# Substitutions in a nanobody against ADP-ribose pyrophosphatase

The target, ADP-ribose pyrophosphatase from Aquificales: MGNTIKLEKDKWESYFNEWDKKYREGAFGEKEVQIEIVDKELGDQVETFWQPLIGLSYDPKDNDFEVVAEKHDHIIHNPVEVYVEEGENGDLLAIEVVQETGMKHIVLFRNK

The starting nanobody: QLQLVESGGGLVQAGGSLRLSCTASGFSGPHGWFRQGPGKEREFVASITKSGGYTYYADSVKGRFTISRDNAKNTLYLQMNSLKSEDTAVYYCATPHDDSFYPGNPEYYGYWGKGTRVTVSS

The two are predicted to dock like this:
Amino acid sequence: MGNTIKLEKDKWESYFNEWDKKYREGAFGEKEVQIEIVDKELGDQVETFWQPLIGLSYDPKDNDFEVVAEKHDHIIHNPVEVYVEEGENGDLLAIEVVQETGMKHIVLFRNK
Amino acid sequence: QLQLVESGGGLVQAGGSLRLSCTASGFSGPHGWFRQGPGKEREFVASITKSGGYTYYADSVKGRFTISRDNAKNTLYLQMNSLKSEDTAVYYCATPHDDSFYPGNPEYYGYWGKGTRVTVSS
């Protein structure tokens, strides 16, 4: 069962970069990612349809969240809120990233 | 204004190695290498993420080429090993216009260097 958590900003770097390291070491198997952007005016738009997840990170120096997929490099600038839905054993089911503009990026995961 | 300058091209025998460099005046985002061989369209070679932690390669160069970056020196590198005659091309350093992009698609790149020529002889 998943748990939804709002991550405090001072935890973003450690949470995502540690998760990414474990993922690259094989801890969560192989995953696919789909990225949707939600805009109040334009509605829900699929930015990247399901493709293999390579990795993800947060860089506090530039204030950028990055999701790297097999054929798509997705960078989210100036996030202000981050929510995660966790599965068992620290697995990720979803990430919601809210930008200071109000735009939302929904990052969905599934097992390959 | 972003300016990209490639160097390190030259003549090399098949099986040999060459390292290309690209310097930029504003080296903060993701970057890539493309090439254009004689009579061919420009094709993707490699790309590296903004963080430097992830890389993309065209299938034709996987295992032979390595892209890297040194942000302190504002420099992008392409180490090319086990060179083949089909690697003969002008190699271009490039930077995408948008931060959310498909690295293998040249239409996402708005800034290009003038290129450096690599010729692989048999």
């Amino acid at each position: 069962m998943g748990n939804t958590i709002k991550l405090e900003k001072d935890k973003w770097e450690s949470y995502f970069n540690e998760w990414d390291k474990k993922y690259r070491e094989g801890a969560f198997g192989e995953k696919e990612v789909q990225i949707e952007i939600v805009d109040k005016e334009l509605g829900d738009q699929v930015e990247t349809f399901w493709q293999p997840l390579i990795g993800l990170s947060y860089d506090p120096k530039d204030n950028d969240f990055e999701v790297v997929a097999e054929k798509h490099d997705h960078i989210i600038h100036n996030p202000v809120e981050v929510y995660v839905e966790e599965g068992e054993n620290g697995d990720l089911l979803a990430i919601e990233v809210v930008q200071e503009t109000g735009m939302k990026h929904i990052v969905l995961f599934r097992n390959k | 204004q972003l300016q990209l300058v490639e160097s390190g091209g030259g003549l090399v025998q098949a099986g040999g190695s060459l390292r290309l460099s690209c310097t930029a005046s504003g080296f903060s985002g993701p970057h890539g290498w493309f090439r254009q061989g004689p009579g061919k369209e420009r094709e993707f070679v490699a790309s590296i993420t903004k963080s430097g932690g992830y890389t993309y390669y065209a299938d034709s160069v996987k295992g032979r080429f390595t892209i890297s970056r040194d942000n302190a020196k504002n420099t992008l590198y392409l180490q090319m090993n086990s060179l083949k005659s089909e690697d003969t091309a002008v190699y271009y350093c490039a930077t995408p216009h948008d931060d959310s992009f498909y690295p293998g698609n040249p239409e996402y790149y708005g800034y290009w260097g003038k290129g450096t020529r690599v010729t692989v002889s048999s």

The site lies mostly on target strands. It combines nonpolar I54, V68 and I75, acidic D64, E66 and D73, and the histidines H72, H74 and H77. Numbering is sequential along each chain rather than by an antibody scheme. Below, residues belong to the binder unless marked as the target's.

All structures and effects on binding are computed, not measured. Each mutant is made from, and compared with, the working design: the best so far, initially the starting nanobody.

## Mutant 1

Problem: What is the expected effect of T49→K/F101→T on binding?

Solution: It is expected to diminish binding. T49 rests against target E66 and V68, while F101 lies against target D73 and pairs with its backbone. The mutant cannot be placed reliably, and neither substitution can be blamed alone.

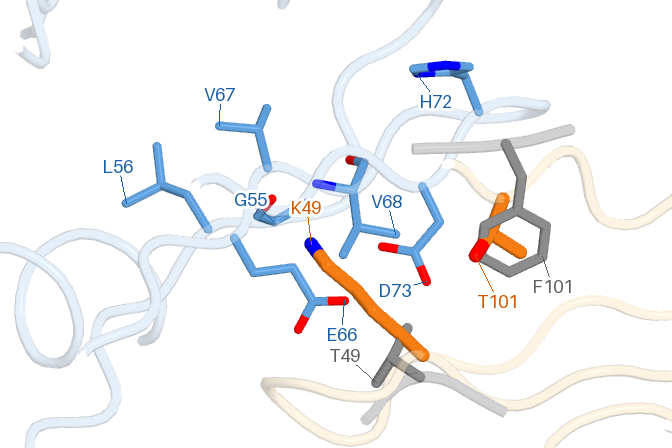
T49→K/F101→T overlaid on the earlier pose near target E66, V68 and D73, with old side chains gray, new ones orange and target residues blue. Throughout, dashed lines are the polar contacts of just the one model drawn; a bond that most other predictions lack is treated as absent in the text.

## Mutant 2

Problem: What does S100→R do to the strength of the complex?

Solution: It is predicted to weaken it. S100 hydrogen-bonds to target H72 and H74. Long, positively charged arginine may suit these histidines poorly, though its placement is uncertain.

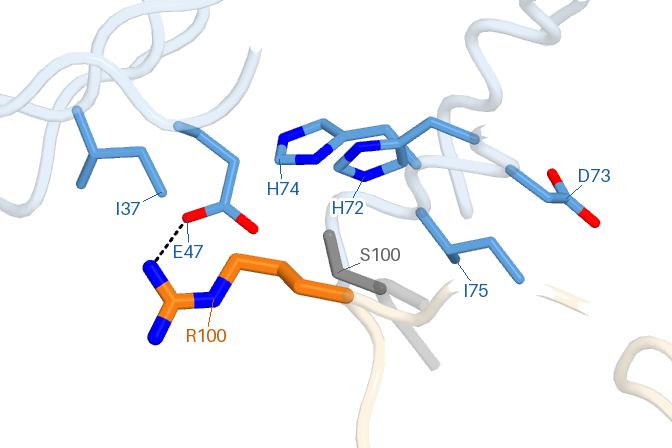
S100→R near target E47, H72 and H74.

## Mutant 3

Problem: Does F101→L/Y102→D do anything to binding at all?

Solution: Yes, it strengthens predicted binding, and this becomes the working design. L101 gives up the ring's contact with target D73 but keeps the backbone pairing and adds a backbone hydrogen bond to target H72. D102 replaces tyrosine's packing against target K71 and H72 with a hydrogen bond to that histidine, a natural partner for a carboxylate.

Elsewhere, S51 gains a hydrogen bond to target E66 and S100 one to the backbone of target I75, while P30 leaves target I75 and K50 leaves target D62. The two substitutions' contributions cannot be separated.

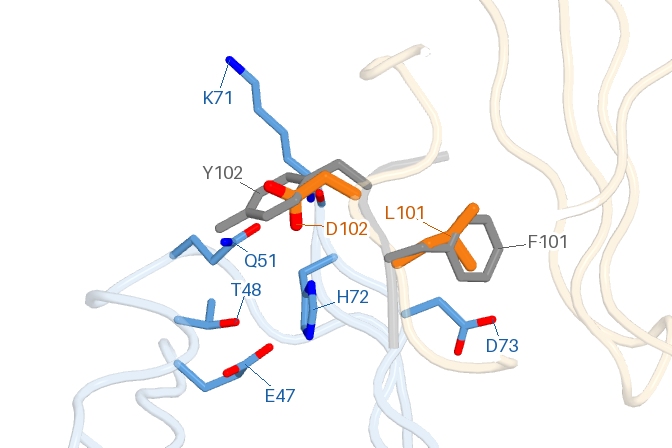
F101→L/Y102→D near target K71, H72 and D73.

## Mutant 4

Problem: In short, how is T49→N expected to affect binding?

Solution: It is expected to diminish it. T49 now sits against target D73. Asparagine instead hydrogen-bonds to target E66, and S51 loses its bond to that residue. The new bond seems merely to replace another, at the cost of packing.

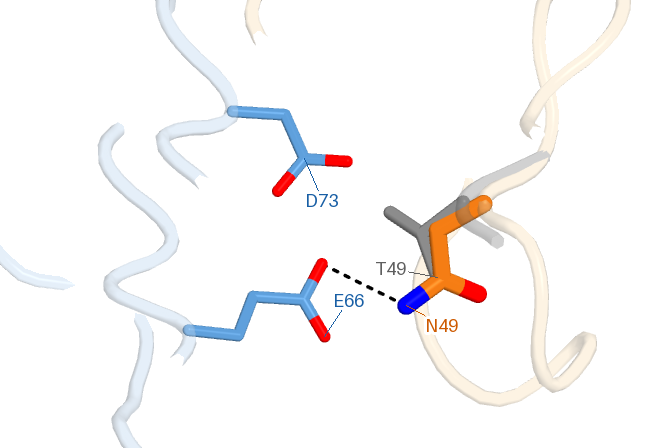
T49→N near target E66 and D73.

## Mutant 5

Problem: What does Y54→N do to the strength of the complex?

Solution: It greatly weakens the modelled complex. Y54 covers target I54, G55 and V68, where glycine leaves room for a broad ring. Small, polar asparagine probably cannot cover this patch, although no dependable arrangement emerges.

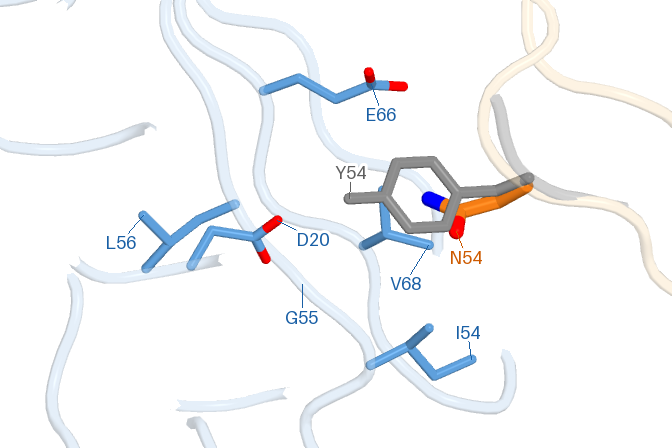
Y54→N overlaid on the earlier pose near target I54, G55 and V68.

## Mutant 6

Problem: Does K50→L change binding at all?

Solution: Yes, predicted binding falls sharply. K50 forms a salt bridge with target D64, which uncharged leucine cannot make. That is a plausible cause, but the mutant's contacts are uncertain.

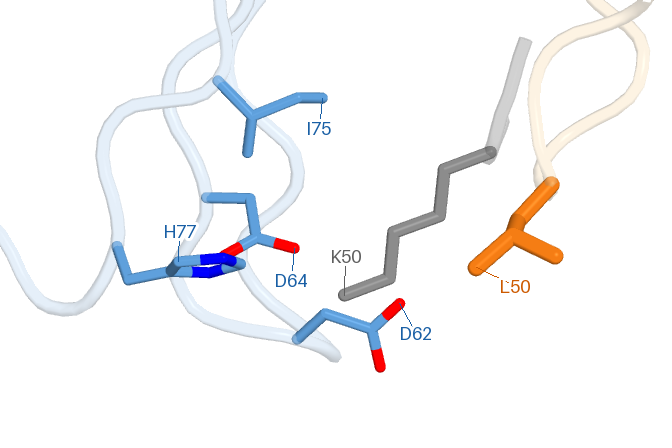
K50→L overlaid on the earlier pose near target D62 and D64.

## Mutant 7

Problem: What is the expected effect of K50→E?

Solution: It is expected to diminish binding greatly. Glutamate puts a negative charge where lysine pairs with target D64. No reliable pose results, but together with the leucine mutant this suggests that the acidic patch needs a positive partner.

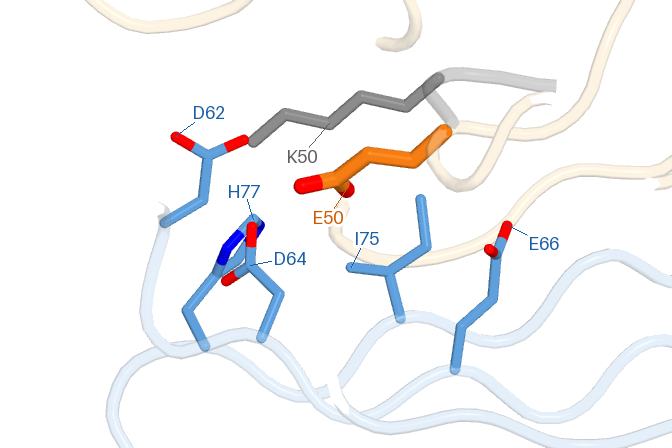
K50→E near target D62, D64 and E66.

## Mutant 8

Problem: What does Y56→E/D99→H do to the complex?

Solution: It is predicted to weaken it severely. Y56 lies against target V68 and E70 and hydrogen-bonds to the target backbone at A69 and H72. D99 touches target I75 and H77, hydrogen-bonding to the latter. With both replaced and the pose unresolved, the loss cannot be apportioned.

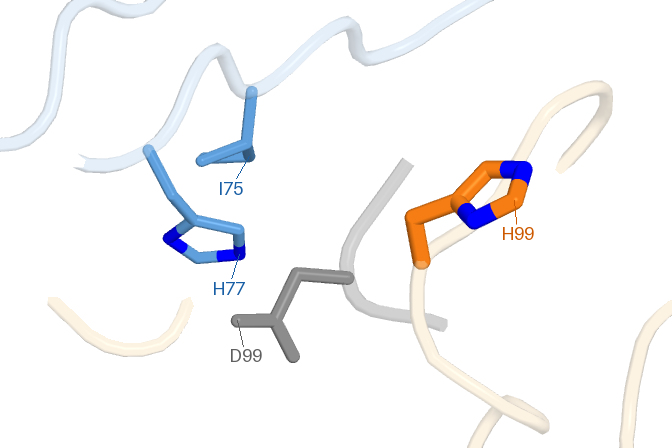
D99→H overlaid on the earlier pose near target I75 and H77.

## Mutant 9

Problem: Does Y56→M do anything to binding?

Solution: Yes, computed binding is far weaker. Methionine is nonpolar enough for target V68, but lacks tyrosine's flat ring and its hydroxyl for bonding to the target backbone. Either may matter, since the mutant has no trustworthy pose to distinguish them.

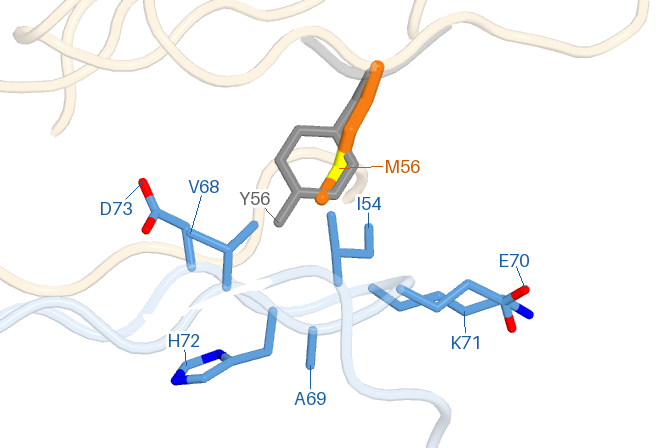
Y56→M overlaid on the earlier pose near target V68, A69, E70 and H72.

## Mutant 10

Problem: Briefly, what should D102→S do to binding?

Solution: It is expected to diminish it greatly. D102 hydrogen-bonds to target H72. Serine is also polar, but shorter and neutral, so reach or charge may matter here. Its own contacts cannot be assigned.

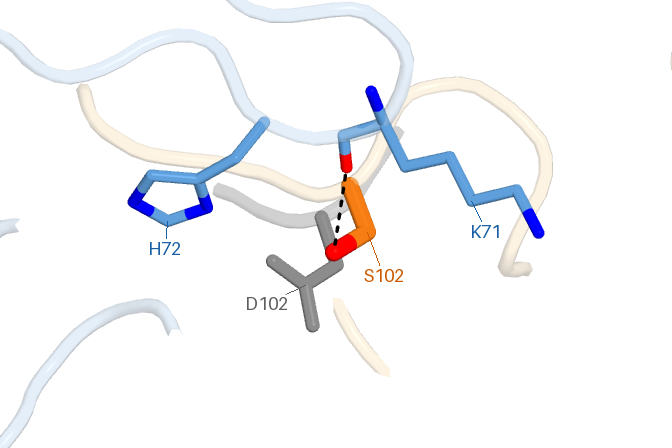
D102→S near target K71 and H72.

## Mutant 11

Problem: What does Y54→L/S100→Y do to the strength of the complex?

Solution: It weakens the predicted complex by a wide margin. Leucine removes the ring covering target I54, G55 and V68. Tyrosine replaces a serine that touches target H74 and bonds to the backbone of target I75. The mutant's placement is unclear, and this pair alone cannot show which substitution is costly.

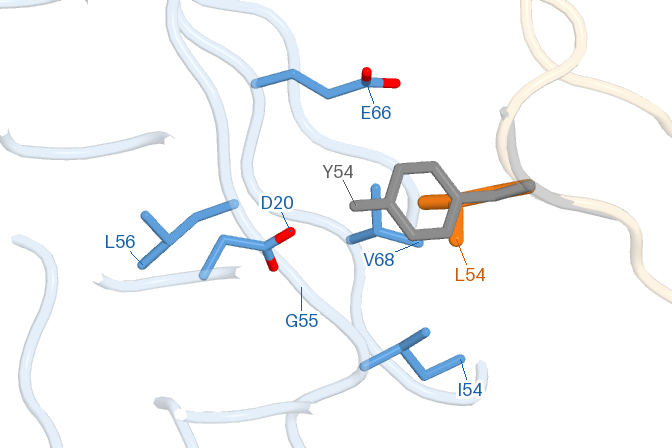
Y54→L overlaid on the earlier pose near target I54, G55 and V68.

## Mutant 12

Problem: Does L101→Y affect binding at all?

Solution: Yes, it strengthens predicted binding and is carried into the working design. Tyrosine keeps leucine's backbone bonds to target H72 and D73, and adds both packing and another hydrogen bond with that aspartate. A ring bearing a hydroxyl plausibly suits this acidic neighbor.

P30 also returns to target I75, D99 pairs with that residue's backbone, and S100 bonds to target E47. In exchange, T49 loses its packing against target D73, S51 its bond to target E66, and S100 its bond to target I75.

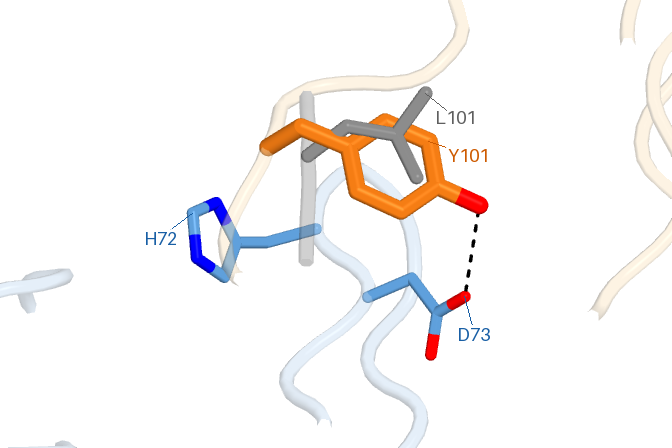
L101→Y near target H72 and D73.

## Mutant 13

Problem: What is the expected effect of Y101→M?

Solution: It is expected to diminish binding. Of tyrosine's contacts, methionine retains only the backbone pairing with target D73. The neighboring contacts that come with Y101 also revert, suggesting that a flexible chain cannot hold this loop as tyrosine does.

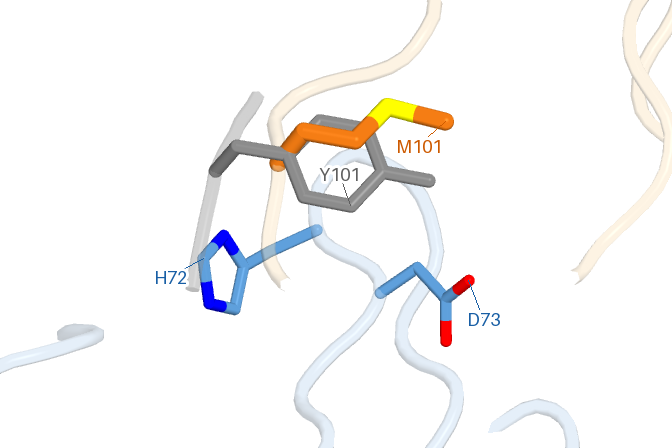
Y101→M near target H72 and D73.

## Mutant 14

Problem: What does Y101→V do to the complex?

Solution: It is predicted to weaken it. Valine keeps the backbone bonds to target H72 and D73 but loses the side-chain contacts. P30 packing and D99 backbone pairing at target I75 also disappear, as does Y54's contact with target G55. The backbone bonds at 101 apparently supply only part of tyrosine's benefit.

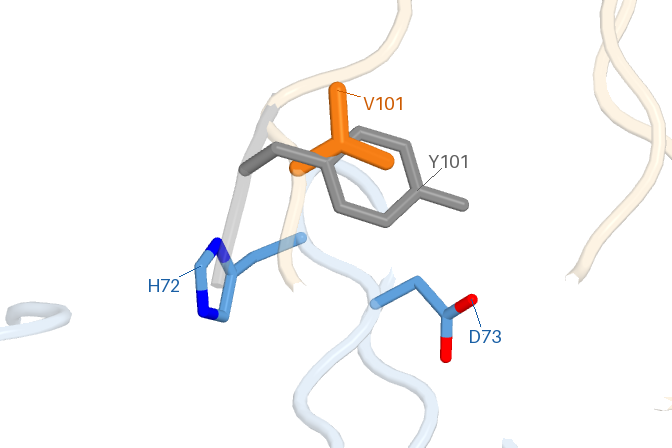
Y101→V near target H72 and D73.

## Mutant 15

Problem: Does T49→R do anything to binding?

Solution: Yes, modelled binding drops steeply. T49 now only grazes target E66 and D73. Arginine looks complementary to these acids, yet yields no credible pose. There may simply be too little room.

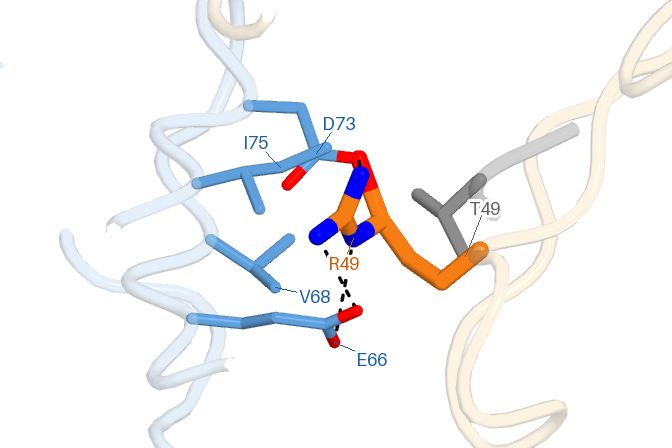
T49→R near target E66, V68 and D73.

## Mutant 16

Problem: How is T49→H expected to affect binding?

Solution: It is expected to diminish it greatly. A rigid ring replaces the threonine that brushes target E66 and D73, and the pose becomes uncertain. Every replacement tried here is larger than threonine, which supports crowding as an explanation.

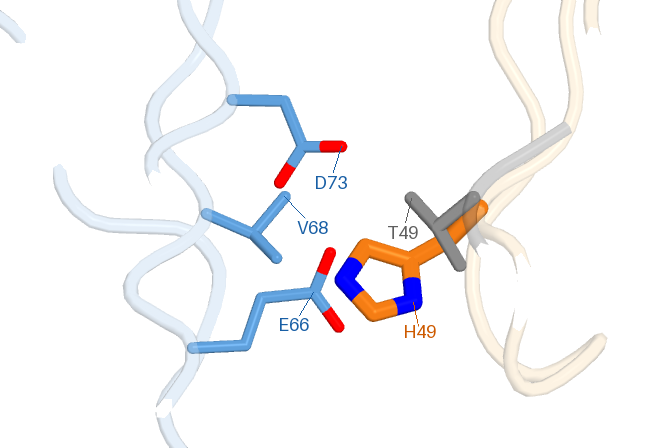
T49→H overlaid on the earlier pose near target E66, V68 and D73.

## Mutant 17

Problem: What does H31→V/P96→T do to the strength of the complex?

Solution: It greatly weakens the computed complex. Neither position steadily touches the target before or after, so direct contacts offer no explanation. However, D99 loses its backbone pairing with target I75, and S100 trades bonds to target E47 and H72 for one to the backbone of target I75. One or both substitutions may reshape the binding loops.

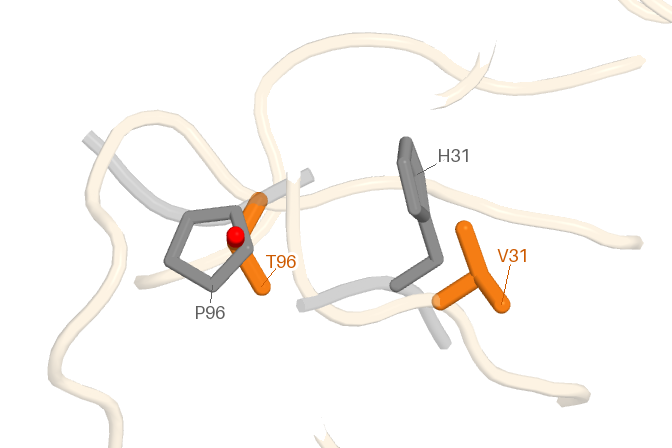
H31→V/P96→T, with no target residue close enough to draw.

## Mutant 18

Problem: Does P30→H change binding at all?

Solution: Yes, predicted binding is much weaker. Histidine touches target I75 just as proline does, but the hydrogen bonds of D99 and S100 shift as in the previous mutant. Proline's rigidity may help position the neighboring loop.

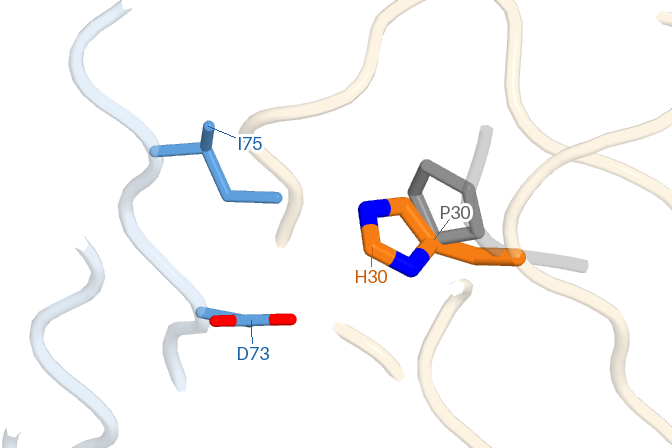
P30→H near target D73 and I75.

## Mutant 19

Problem: What is the expected effect of S100→Y?

Solution: It is expected to enhance binding, and it joins the working design. Serine hydrogen-bonds to target E47, H72 and H74, whereas tyrosine spreads across target I37, E47, H74 and H105. D102 and P103 gain contact with target K71, while Y56, Y101 and D102 lose hydrogen bonds to target H72.

Broader packing seems to outweigh the lost bonds. This points to Y54→L as the liability in mutant 11, although the residue at 101 differs there too.

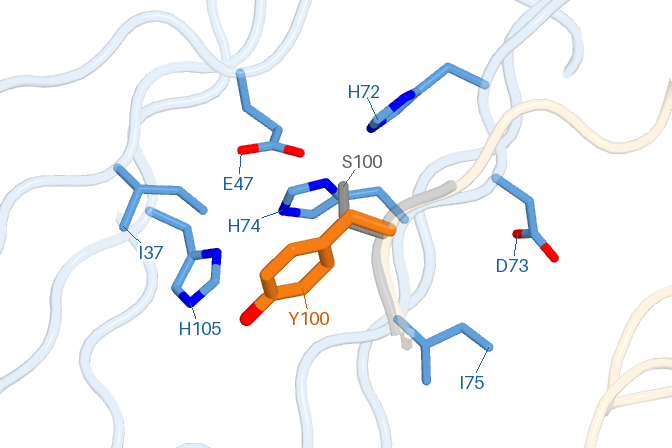
S100→Y near target I37, E47, H74 and H105.

## What this target wants

The best design overall is mutant 19: QLQLVESGGGLVQAGGSLRLSCTASGFSGPHGWFRQGPGKEREFVASITKSGGYTYYADSVKGRFTISRDNAKNTLYLQMNSLKSEDTAVYYCATPHDDYYDPGNPEYYGYWGKGTRVTVSS

It carries S100→Y/F101→Y/Y102→D relative to the start and is predicted to bind far better, with a confidently modelled interface.

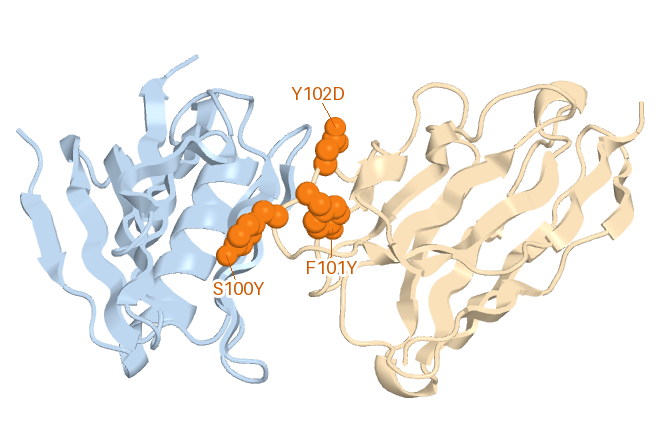
The final complex, with the target pale blue, the binder pale orange and the side chains of S100→Y/F101→Y/Y102→D as orange spheres.

The predictions favor tyrosines at 54 and 56 to cover the patch around target I54 and V68. Y54 also hydrogen-bonds to target D20 and the backbone of target L56, and Y56 to the backbone of target A69. Position 50 does best with a positive charge facing target D64.

Along the long binding loop, the favored design places D99 against target I75 and H77, a broad aromatic at 100 reaching target I37 and H105, and tyrosine at 101 against target D73. D99 and Y101 both pair with the target backbone. Aspartate is preferred to serine at 102, beside target K71.

The predictions argue against enlarging T49, neutralizing or reversing K50, placing arginine at 100, or removing the rings at 54, 56 and 101. They also favor keeping P30 and the H31/P96 pair, which may support the interface by shaping its loops.